User: The target is Integrating conjugative element protein: MKRILGLIVFVSFQSIGADIYSIDVFVNHEQASRVKNCHDNCQIYDLDSTEVLLNSFFGELSSDIDEAYSVVEKKLNLPEWKTHEAQIIEAQKTITKAFYLGVKKYPAIVINEKNVIYGITDVARAVNDFMSNEDNR

The starting nanobody, numbered sequentially along its chain, is: EVQLVESGGGLVQPGGSLRLSCAASGFLVFLYPMSWVRQAPGKGLEWIGRIDIDGDTIYNPSLKSLVTISRDNSKNTLYLQMNSLRAEDTATYYCARFNFPFSDISFWGQGTTVTVSS

All structures and binding effects here are computed predictions, not measurements.

How does a mutant with D to A at position 54 and F to L at position 98 fare?

Expert: It ranks higher than the start and becomes the working design. A54 keeps the contact with target I89, while the smaller L98 retains target F99 but loses I95. Binder L31 gains a backbone hydrogen bond to target Q92, and binder F100 reaches target K104 and K105. Neither replacement can be credited alone.

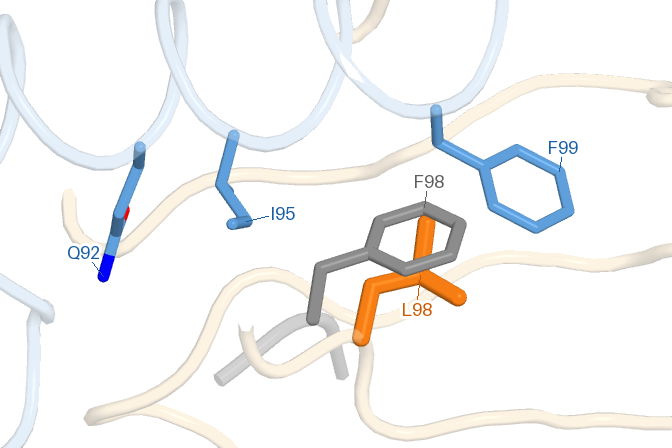
F to L at position 98, with the old side chain gray, the new one orange, and target Q92, I95 and F99 blue. These views use one predicted model apiece and draw its polar contacts as dashes; the text counts only contacts that most of the models share.

User: What about Y to H at position 32 with F to V at position 100?

Expert: This scores far below the working design. Y32 had rested on target L54, and F100 on target L47 and V103 through Y106. Shrinking both may remove useful packing, but the mutant cannot be placed reliably.

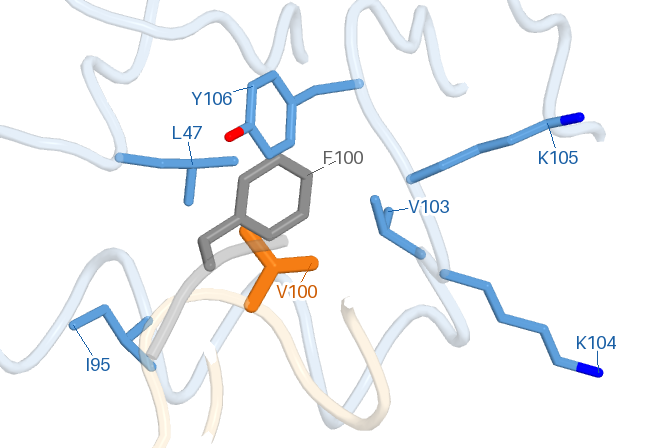
F to V at position 100, near target L47 and V103 through Y106.

User: And D to E at position 52 with R to M at position 97?

Expert: The pair is predicted to diminish binding greatly. D52 had only grazed target I89 and Q92, while R97 formed a salt bridge with target E51. Methionine cannot supply that charge, though without a dependable structure the cause stays uncertain.

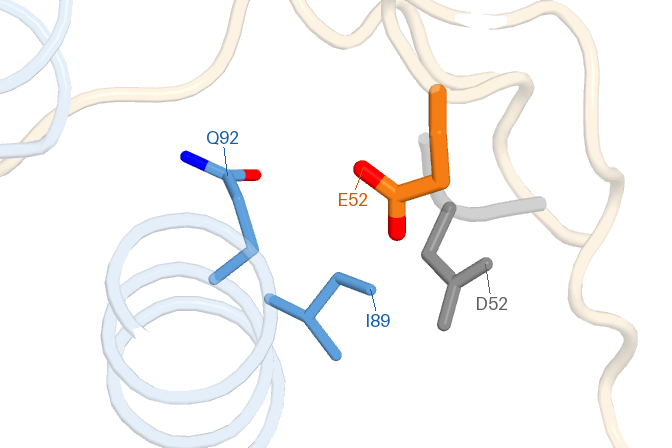
D to E at position 52, beside target I89 and Q92.

User: What follows from Y to T at position 32 and D to H at position 52?

Expert: The mutant ranks much lower, and its binding geometry is unresolved. Threonine may be too short to cover target L54 as tyrosine did, or histidine may fit poorly near target I89 and Q92.

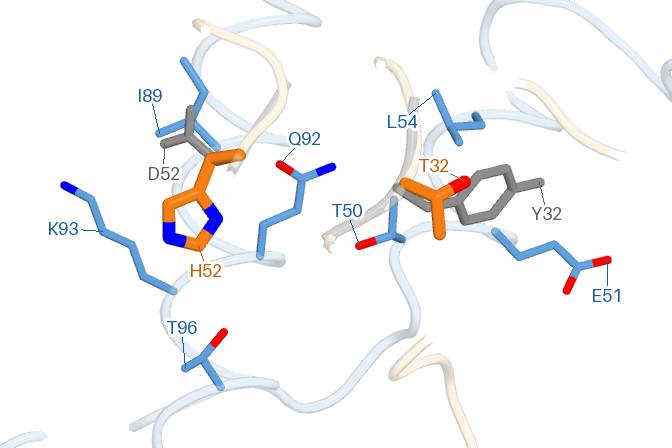
Y to T at position 32 and D to H at position 52, overlaid on the earlier pose near target L54, I89 and Q92.

User: How about I to T at position 53 with R to G at position 97?

Expert: They are expected to hurt badly, and no trustworthy arrangement emerges. I53 had nestled against target W81, I88, I89 and Q92, a largely hydrophobic patch that probably suits threonine less. Glycine also cannot pair with target E51 as arginine did.

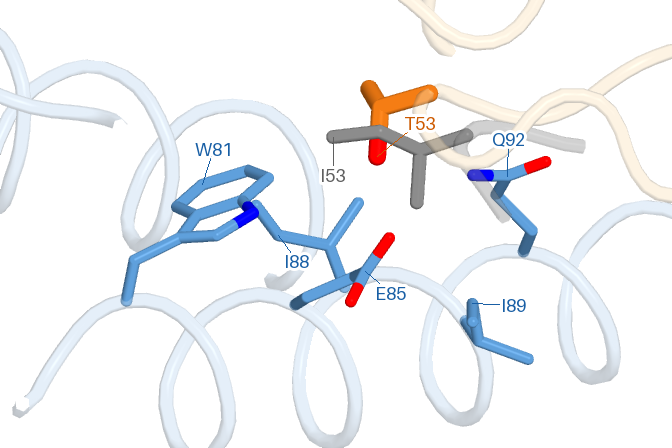
I to T at position 53, facing target W81, I88, I89 and Q92.

User: What of Y to I at position 32 and L to W at position 98?

Expert: The combination is predicted to be strongly deleterious. The old residues met target L54 and F99, respectively, and the new contacts are too uncertain to describe. Losing the ring at 32 and crowding at 98 are both plausible causes.

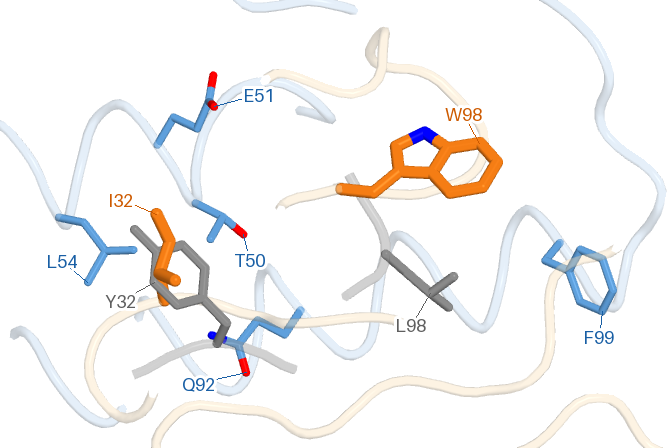
Y to I at position 32 and L to W at position 98, near target L54 and F99.

User: And P to L at position 33 with R to D at position 50?

Expert: This mutant ranks far higher and becomes the working design. L33 keeps proline's contact with target Q92 and trades target T50 for I95. D50, like arginine, packs against and hydrogen-bonds to target T96. Binder F100 adds target A98, while binder R97 loses its salt bridge. Leucine may offer better hydrophobic packing, and aspartate may suit nearby target K93, but their effects cannot be separated.

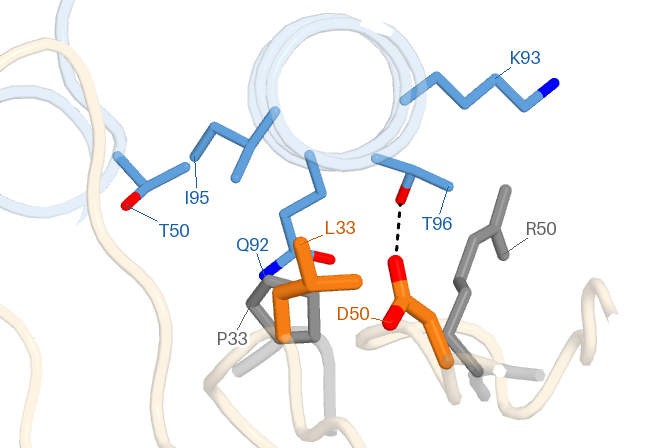
P to L at position 33 and R to D at position 50, with target Q92, K93, I95 and T96.

User: What do I to H at position 53 and F to Y at position 100 do?

Expert: They are predicted to diminish binding. H53 gains a hydrogen bond to target E85 but stops packing against I88 and Q92. Y100 meets target L47 and Y106, giving up A98 and V103 through K105. The added polarity may not repay the lost packing.

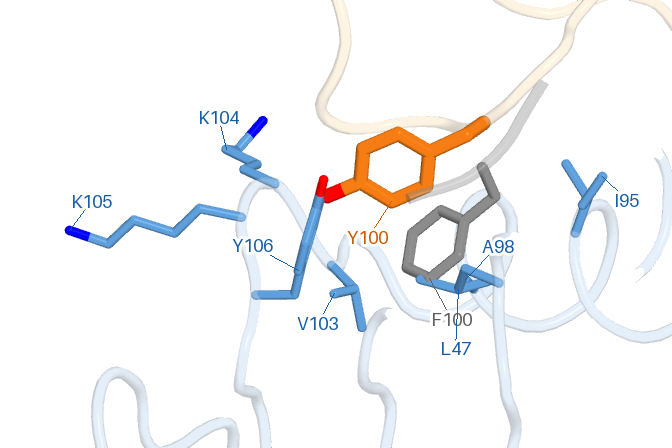
F to Y at position 100, among target L47, A98 and V103 through Y106.

User: How does G to A at position 26 with L to V at position 28 compare?

Expert: It is predicted to be neutral, so the working design stays. A26 settles against target S63, which glycine only brushed, while the shorter V28 keeps target A68 and Y69 but loses I65 and V72. New hydrogen bonds from binder N73 and N76 to target Y69 may compensate.

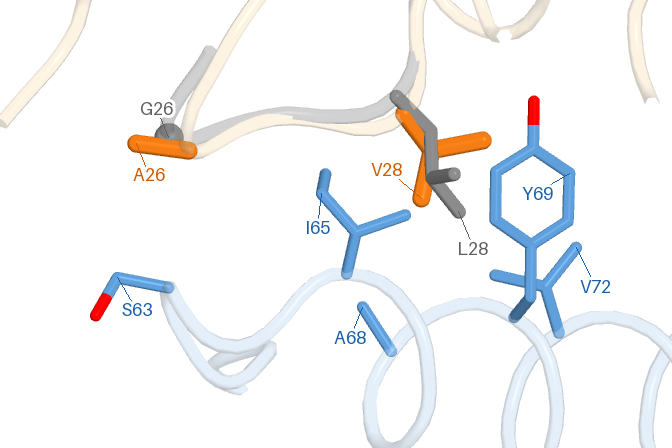
G to A at position 26 and L to V at position 28, by target S63, I65, A68, Y69 and V72.

User: What about I to H at position 53 with P to Q at position 101?

Expert: That scores below the working design. H53 again exchanges packing on target I88 and Q92 for a hydrogen bond to E85. Position 101 merely shifts a faint contact from target K104 to Y106. Histidine is the shared suspect in two losses, though neither isolates it.

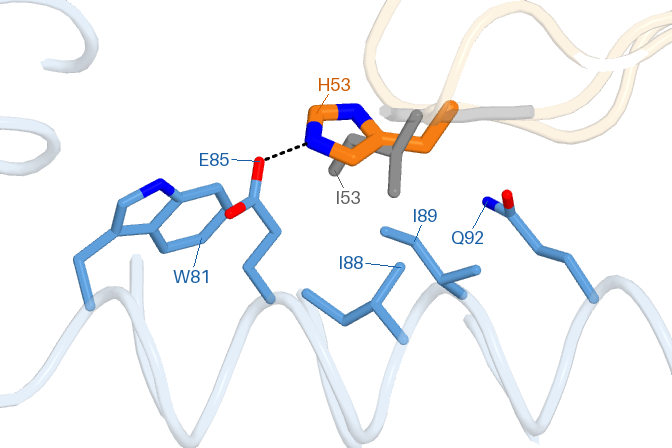
I to H at position 53, against target W81, E85, I88, I89 and Q92.

User: And F to I at position 27 with L to Y at position 33?

Expert: The mutant ranks far lower. Position 27 remains marginal to the interface. Y33 loses target I95 and hydrogen-bonds to T96, while binder L31 and I53 both lose their backbone hydrogen bonds to target Q92. The bulky ring may displace those loops.

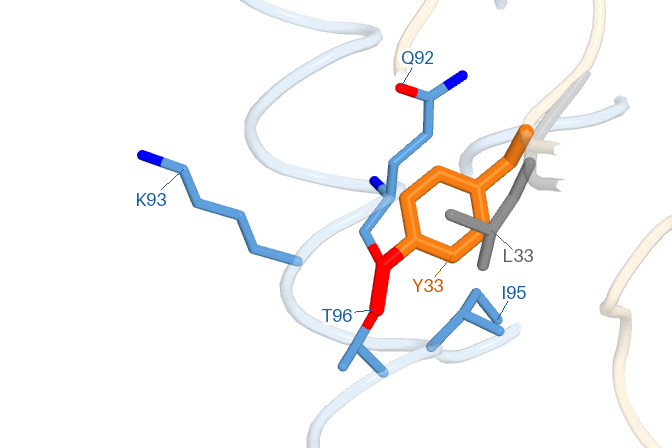
L to Y at position 33, near target Q92, I95 and T96.

User: What happens with L to I at position 31 and F to D at position 100?

Expert: The ranking is about unchanged, and neither replacement is kept. I31 holds target F58 and the backbone bond to Q92 but loses V72. D100 gives up phenylalanine's broad packing and just skims target Y106. Binder P101 and F102 pick up target I95, F99 and V103, so neighbours may cover for the missing ring.

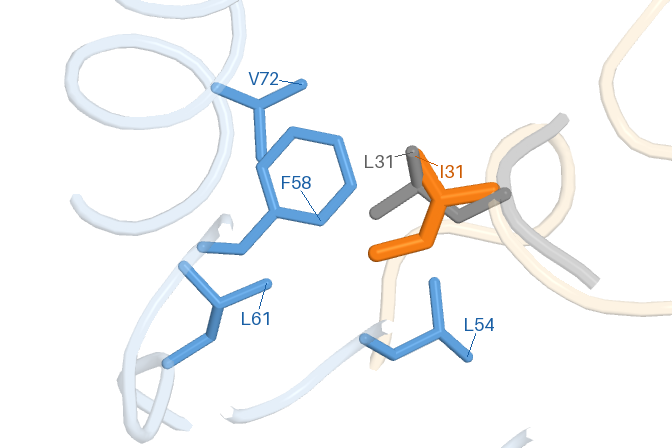
L to I at position 31, with target L54, F58, L61 and V72.

User: How about G to N at position 26 and P to F at position 101?

Expert: This scores level with the working design, which is retained. Faint contacts become closer packing, N26 on target S63 and F101 on target K104 through Y106. However, binder F100 loses target K104, and binder V37 and W108 leave target F99, perhaps cancelling the gains.

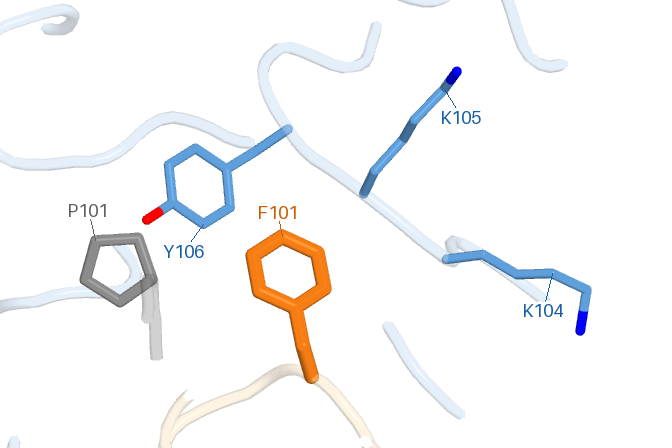
P to F at position 101 by target K104, K105 and Y106, with the old binder overlaid on the new pose.

User: What of L to K at position 28 with L to Q at position 33?

Expert: Together they are expected to hurt severely. K28 keeps only target Y69 from a patch including I65, A68 and V72. Q33 hydrogen-bonds to target Q92 and T96 but loses I95, and the backbone bonds from binder L31 and I53 to Q92 disappear. Either site, or both, may prefer a nonpolar side chain.

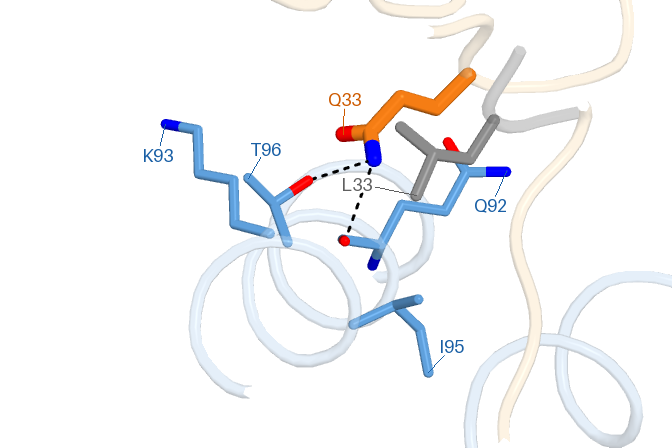
L to Q at position 33, beside target Q92, I95 and T96.

User: And Y to F at position 32 with F to L at position 102?

Expert: These are predicted to boost binding, and both enter the working design. F32 stays on target L54 without the hydroxyl, and L102 lies against target F99, whereas phenylalanine had no consistent contact. Binder D52 and D56 also gain salt bridges to target K93. Either replacement could be responsible.

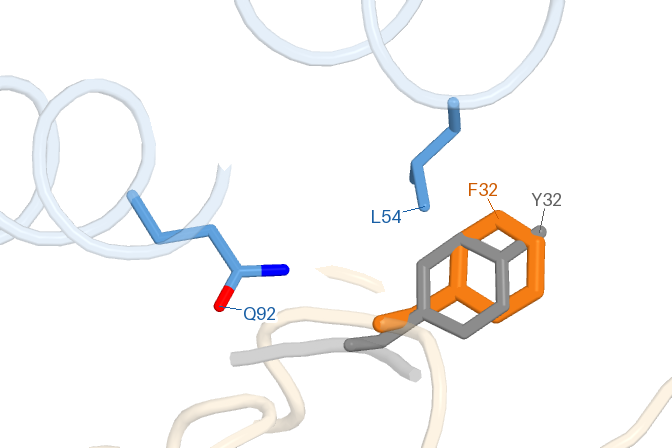
Y to F at position 32, near target L54 and Q92.

User: Which design ranks highest overall, and what does this target want?

Expert: That working design ranks highest, far above the start, with a confidently predicted interface. It carries F32, L33, D50, A54, L98 and L102: EVQLVESGGGLVQPGGSLRLSCAASGFLVFLFLMSWVRQAPGKGLEWIGDIDIAGDTIYNPSLKSLVTISRDNSKNTLYLQMNSLRAEDTATYYCARLNFPLSDISFWGQGTTVTVSS

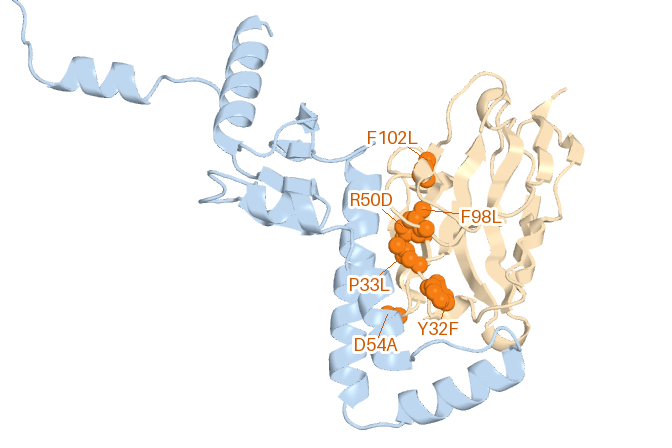
The final complex, with the target pale blue, the binder pale orange, and side chains differing from the start as orange spheres.

The predictions favor hydrophobic side chains along the target's helices: L28, F30 and L31 around target V72, F32 on target L54, L33 on target I95, and I53 on target W81, I88 and I89. L98 and L102 cover target F99. F100 spreads over target V103 through Y106, although one mutant does without it at no apparent cost.

The favored polar contacts are backbone hydrogen bonds from binder L31 and I53 to target Q92, with acidic D50 at target T96 and D52 and D56 at target K93.

Because replacements come in pairs, what to avoid is an inference. The predictions disfavor losing the six-membered ring at binder position 32, tyrosine or glutamine at 33, polar residues at 53, and possibly lysine at 28. They also favor keeping R97, although its salt bridge appears dispensable. Across these mutants, new side-chain hydrogen bonds seldom make up for lost hydrophobic packing.